The starting design was an antibody Fv directed at the nucleoid-associated protein BWX54_00599 from the PVC group.

Target: MANFMKMMKQAADMQKNMAKAQEALAALELEHSAGGGAVRVTITGDGNITAIRLDPALVQGGDVEMLEDLLLTAVRGAQDQARETAATEMKKLTAGLNLPPGFGL

Starting design: VH: EVQLVQSGAEVKKPGASVKVSCKASGYTFTSLPMHWVRQAPGQGLEWIGGILPYDGKAFYRRKFQGRVTMTADTSTSTVYMELSSLRSEDTAVYYCARDYMKRRKLKVYWGQGTLVTVSS VL: DVQVTQSPSSLSASVGDRVTITCRSSQSNSKIIVSNILSWYLHKPGKAPQLLIYEASKRASGVPDRFSGSGSGTDFTLTISSLQPEDFATYYCQQENGRKWTFGQGTKVEIK

All structures and binding effects here are model predictions, and experiments might show otherwise. Numbering is sequential along each chain, with binder residues marked VH or VL.

CDR-H3 lay along a target helix, with VH M101 against target D69, L70 and T73. CDR-L1 met a strand, where VL S35 paired backbones with target E31. CDR-H1 and CDR-L3 reached the target's glycine loop at G35 and G36, and VL R99 formed a salt bridge with target D55.

## Round 1

The first substitutions were VH T28H + VH R103Y + VL I33H. VH T28 had rested on target G61, VH R103 had a backbone hydrogen bond to target D69, and VL I33 had grazed target E29 and E31. By prediction, the variant should bind far less tightly than the running best, then the starting design. It could not be placed reliably on the target, so no contacts explained the loss.

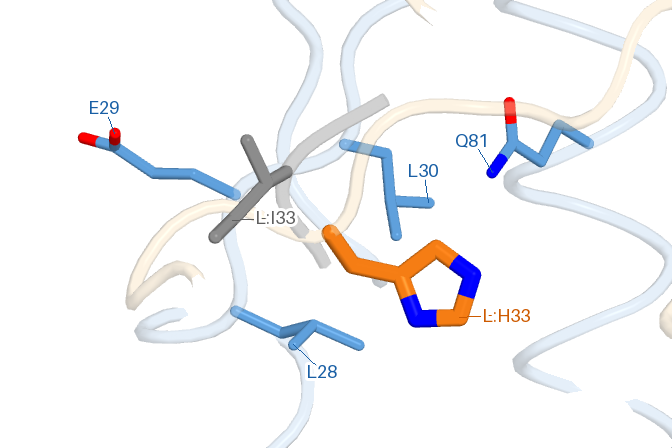
VL I33H is shown with the old side chain gray, the new one orange, and target L28, E29, L30 and Q81 blue. In every panel, a dashed line is a polar contact in that particular model; only those that persist from model to model count as bonds in the text.

## Round 2

VH M34L + VL A56V changed two residues without stable target contacts. The predicted effect was a probable wash. Neither replacement engaged the target, suggesting that these conservative changes were simply tolerated.

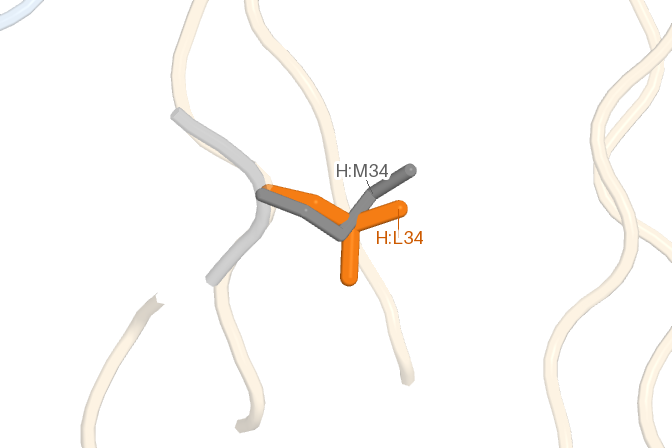
VH M34L is shown, with no target residue near enough to draw.

## Round 3

In VH P33R + VL E96S, both original residues had skimmed the target's glycine loop. Introducing the pair sharply lowered predicted affinity. No reliable binding arrangement emerged, leaving the cause unresolved.

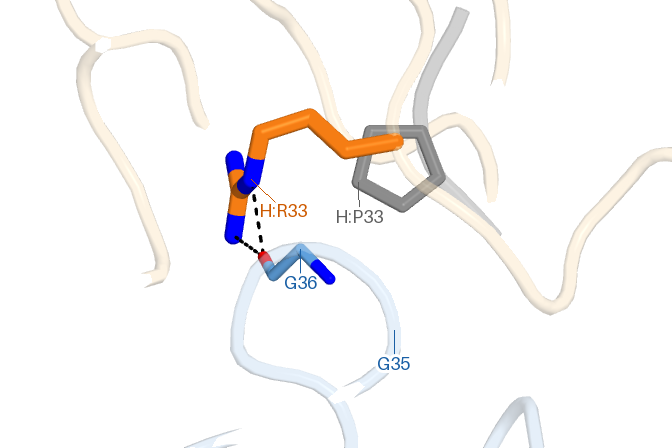
VH P33R is shown beside target G35 and G36.

## Round 4

Next came VH K102R + VL V34R. The lysine had only brushed target E65 and D69, and the valine target E31. The variant performed better than the running best in the model and was carried forward.

VH R102 formed salt bridges with target D63 and E65, while VL R34 lay against target E31 and paired with its charge. Arginine's long reach and broad charged group probably suited both acidic patches, though the two contributions were not separated.

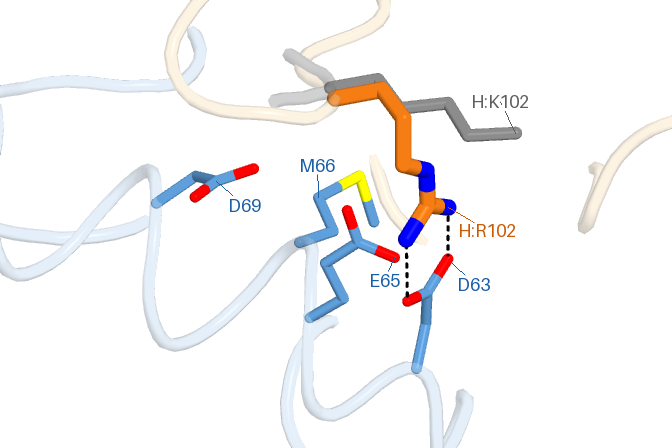
VH K102R is shown with target D63, E65, M66 and D69.

## Round 5

Of the residues replaced in VH K57R + VL N36K + VL R99Y, only VL R99 had steady contacts: it bonded to target G36 and D55 but sat near the like charge of target R40. According to the model, this variant should bind more tightly, and it became the running best.

VL Y99 paired backbones with target G36, packed against target G36, A38 and D55, and hydrogen-bonded to that aspartate. VH R57 formed a salt bridge to target D55, while VL K36 made no steady contact. Tyrosine plausibly added packing while relieving repulsion, but the gain belonged to the trio.

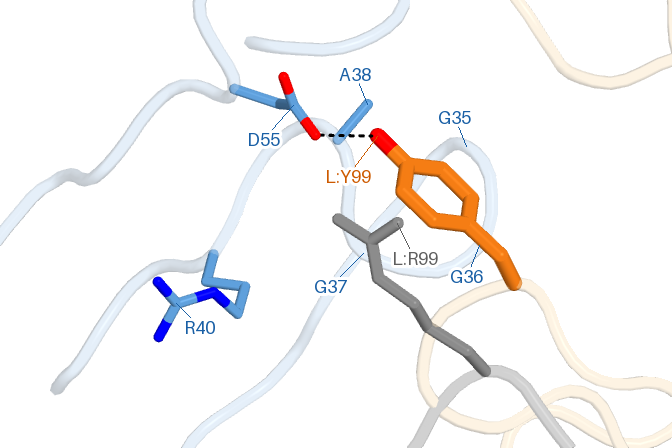
VL R99Y is shown with target G35, G36, G37, A38, R40 and D55.

## Round 6

VL G98T + VL K100T replaced a glycine that paired backbones with target G36 and a lysine without lasting contacts. The computed verdict was a probable wash, and the running best stayed. VL T98 kept the backbone bond and added a hydrogen bond to target R40. Such a bond may gain little when it merely replaces one to water.

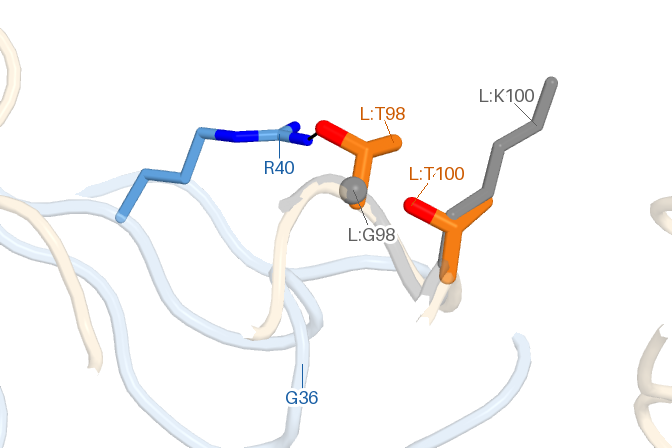
VL G98T + VL K100T is shown with target G36 and R40.

## Round 7

VH R57K + VL R34S + VL Y99R altered the arginines paired with target D55 and E31, respectively, and the tyrosine on the glycine loop. Introducing them greatly lowered predicted affinity.

Both original salt bridges disappeared. VL R99 made its own to target D55, but lacked the ring's packing and again approached target R40. The damage was probably shared between the strand and loop sites.

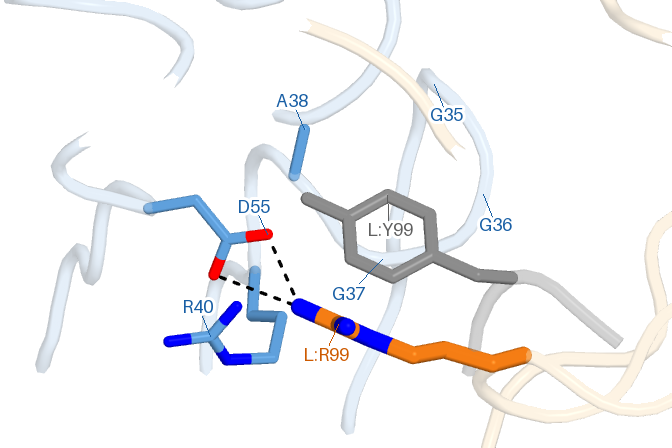
VL Y99R is shown with target G35 to A38, R40 and D55.

## Round 8

This round tried VL I33V + VL G98Y + VL Y99R. In the running best, VL I33 paired backbones with target E29 and E31 and leaned on target L30, while VL G98 and Y99 both bonded to the backbone of target G36. The variant was predicted to perform far worse.

VL V33 preserved the strand contacts. VL Y98 lay against target G37 and R40, and VL R99 paired with target D55, but both backbone bonds to target G36 were gone. That made CDR-L3 the likelier source of the loss.

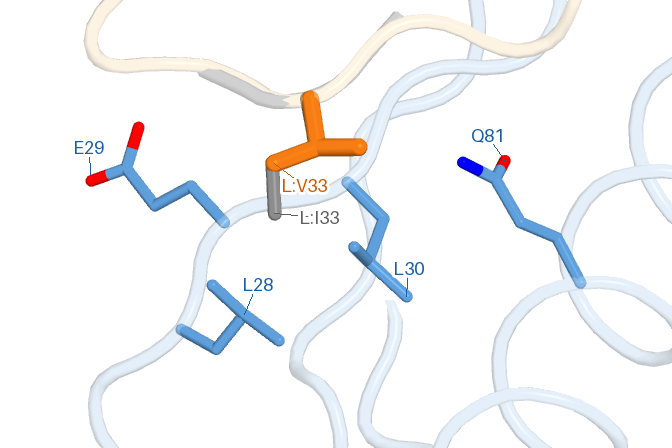
VL I33V is shown with target L28, E29, L30 and Q81.

## Round 9

VH R57E + VH D99V + VL G98T changed the arginine paired with target D55, an aspartate without steady contacts, and the glycine bonded to target G36. By prediction, the variant should bind about as well as the running best, which was retained.

The salt bridge vanished, and VL T98 again reached target R40. The VH R57 bridge therefore seemed dispensable, unless the other substitutions compensated.

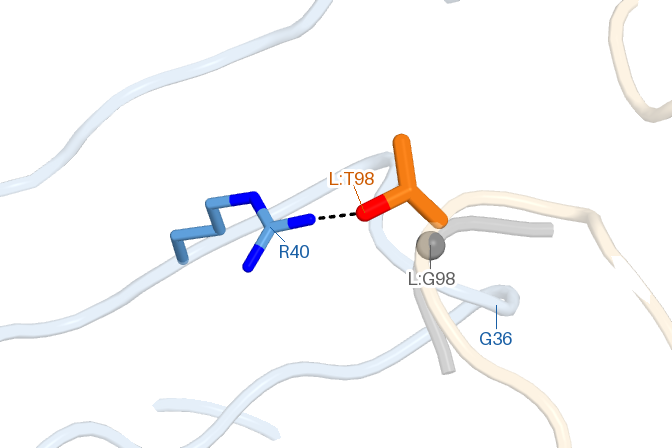
VL G98T is shown beside target G36 and R40.

## Round 10

Before VL L38I + VL E55Q + VL N97E, the leucine had no stable contact, the glutamate grazed target T73, and the asparagine grazed target G36. The modelled result was a probable improvement, and all three entered the running best.

VL Q55 hydrogen-bonded to target H32 and the backbone of target S33, and packed against target T73. The other two gained no contacts. A neutral amide can both donate and accept hydrogen bonds, which offered a plausible explanation, although it was never tested alone.

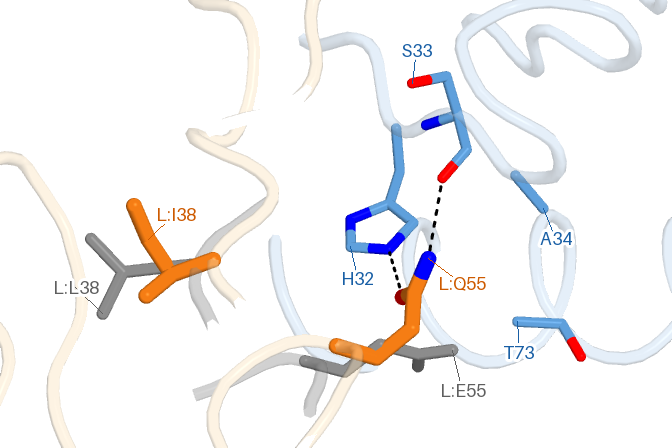
VL E55Q + VL L38I is shown with target H32, S33, A34 and T73.

## Round 11

VH L32W + VH R102H + VL Y99I replaced a leucine nestled against target G35, M66 and L70, the arginine bridging target D63 and E65, and the tyrosine on the glycine loop. Introducing them lowered computed affinity.

VH W32 added contact with target L58, but VH H102 lost both salt bridges and VL I99 kept only the backbone bond. Those losses probably outweighed any benefit from the larger ring.

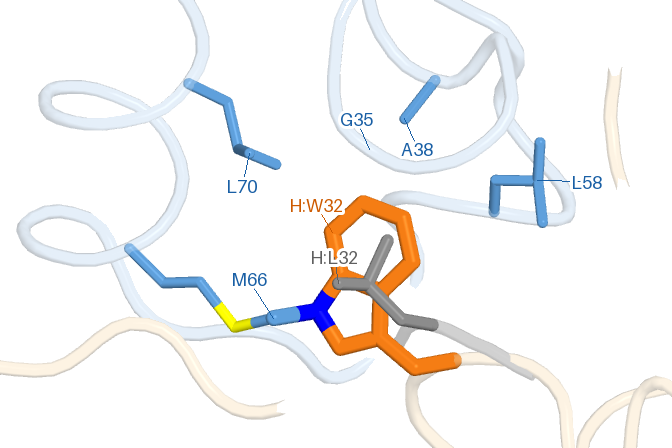
VH L32W is shown with target G35, A38, L58, M66 and L70.

## Round 12

Next was VH R102N + VH R103H + VL S35Y. The first arginine had paired with target D63 and E65, and the second had backbone bonds to target E65 and D69. The serine had hydrogen-bonded to target E31, H32 and Q81. In the model, the variant performed worse than the running best.

VH N102 made no salt bridges, and VH H103 kept only the bond to target D69. VL Y35 retained backbone pairing but touched target H32 and Q81 without hydrogen bonds. Packing apparently could not replace the lost polar contacts.

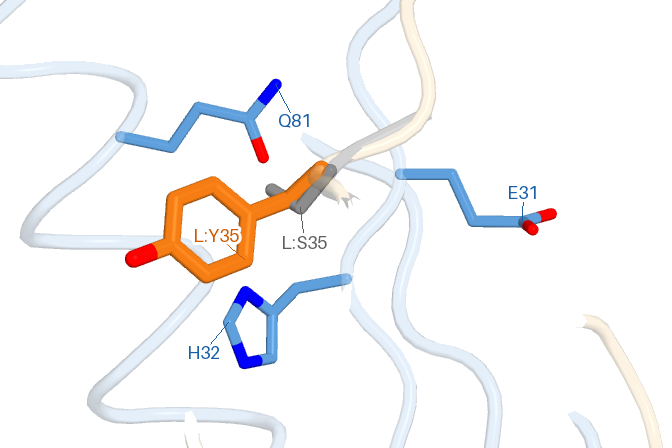
VL S35Y is shown with target E31, H32 and Q81.

## Round 13

VH S31R + VH L32G + VL R34T changed the serine against target L58, the leucine against target G35, M66 and L70, and the arginine paired with target E31. The prediction was that this variant should bind far less tightly than the running best.

VH R31 rested on target M66, VH G32 lost steady contact, and VL T34 touched target E31 without a salt bridge. Losing hydrophobic packing and a charge pair together was the likely cost.

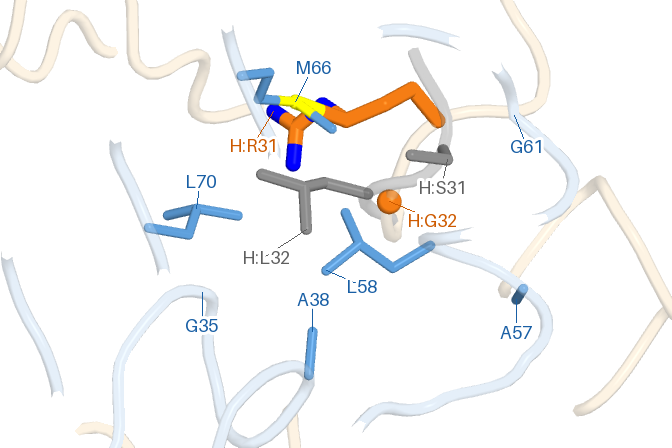
VH S31R + VH L32G is shown with target G35, A38, A57, L58, G61, M66 and L70.

## Round 14

VL S35E + VL Y99E replaced the serine bonded to target E31, H32 and Q81 and the tyrosine covering target G36, A38 and D55. The predicted effect was a probable impairment, and a large one.

VL E35 lost the hydrogen bonds to target H32 and Q81 and sat near target E84, while VL E99 scarcely reached target G36 and R40. Charge repulsion and lost loop contacts probably both contributed.

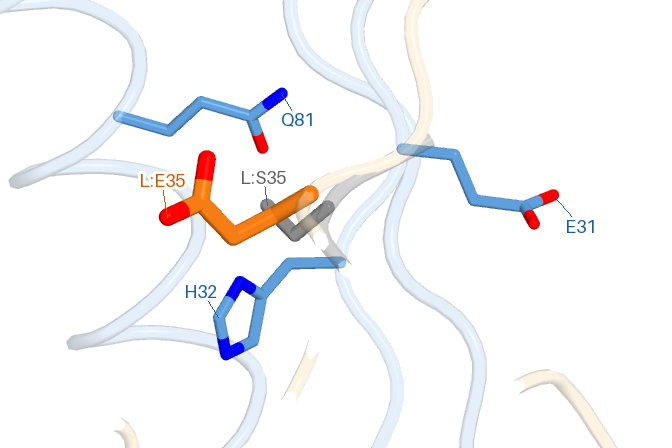
VL S35E is shown with target E31, H32 and Q81.

## Round 15

VL Q55R + VL G98Y + VL Y99K changed the glutamine contacting target H32, S33 and T73 and both backbone partners of target G36. Introducing them lowered predicted affinity.

VL R55 retained the glutamine's contacts. VL Y98 and K99 both engaged target D55, but the former lost its backbone bond and the latter lacked the old ring's packing. A looser hold on the glycine loop was a plausible cause, alongside two lost CDR-H3 backbone bonds.

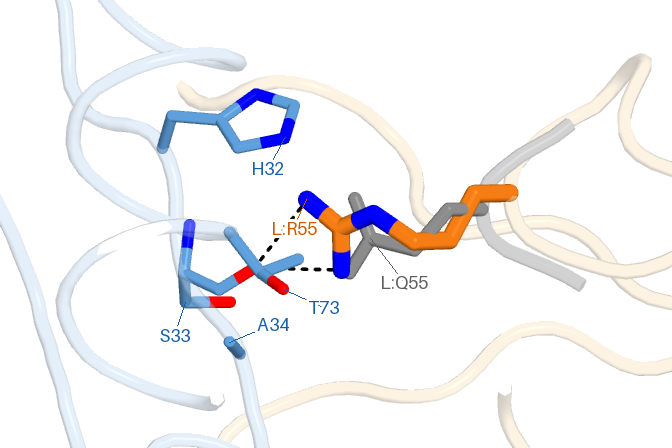
VL Q55R is shown with target H32, S33, A34 and T73.

## The final design

The overall best came from round 10 and was predicted to bind far better than the start, with a confidently modelled interface. It carried VH K57R + VH K102R + VL V34R + VL N36K + VL L38I + VL E55Q + VL N97E + VL R99Y.

Final design: VH: EVQLVQSGAEVKKPGASVKVSCKASGYTFTSLPMHWVRQAPGQGLEWIGGILPYDGRAFYRRKFQGRVTMTADTSTSTVYMELSSLRSEDTAVYYCARDYMRRRKLKVYWGQGTLVTVSS VL: DVQVTQSPSSLSASVGDRVTITCRSSQSNSKIIRSKIISWYLHKPGKAPQLLIYQASKRASGVPDRFSGSGSGTDFTLTISSLQPEDFATYYCQQEEGYKWTFGQGTKVEIK

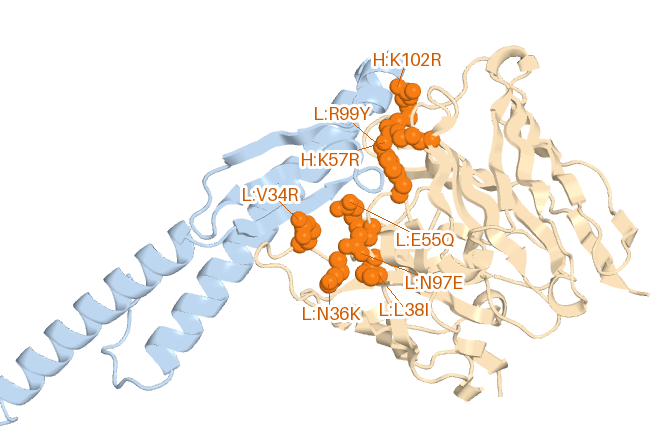
The final complex is shown with the target pale blue, the binder pale orange, and side chains that differ from the start as orange spheres.

Because substitutions came in groups, the preferences at single positions remained inferences. The predictions favored arginines facing acidic patches: VH R102 at target D63 and E65, and VL R34 at target E31. They favored hydrophobic packing by VH L32 on target M66 and L70, alongside the unvaried VH M101. Along the target strand, they favored CDR-L1 backbone pairing and neutral hydrogen-bonding side chains, VL S35 and VL Q55, around target H32. At the glycine loop, they favored tyrosine at VL 99, with glycine or threonine at VL 98 preserving the backbone bond to target G36.

They disfavored combinations that removed either of those arginines, stripped the side chain from VH 32, put a bulky ring at VL 98, placed tyrosine or glutamate at VL 35, or exchanged VL Y99 for a charged or aliphatic residue.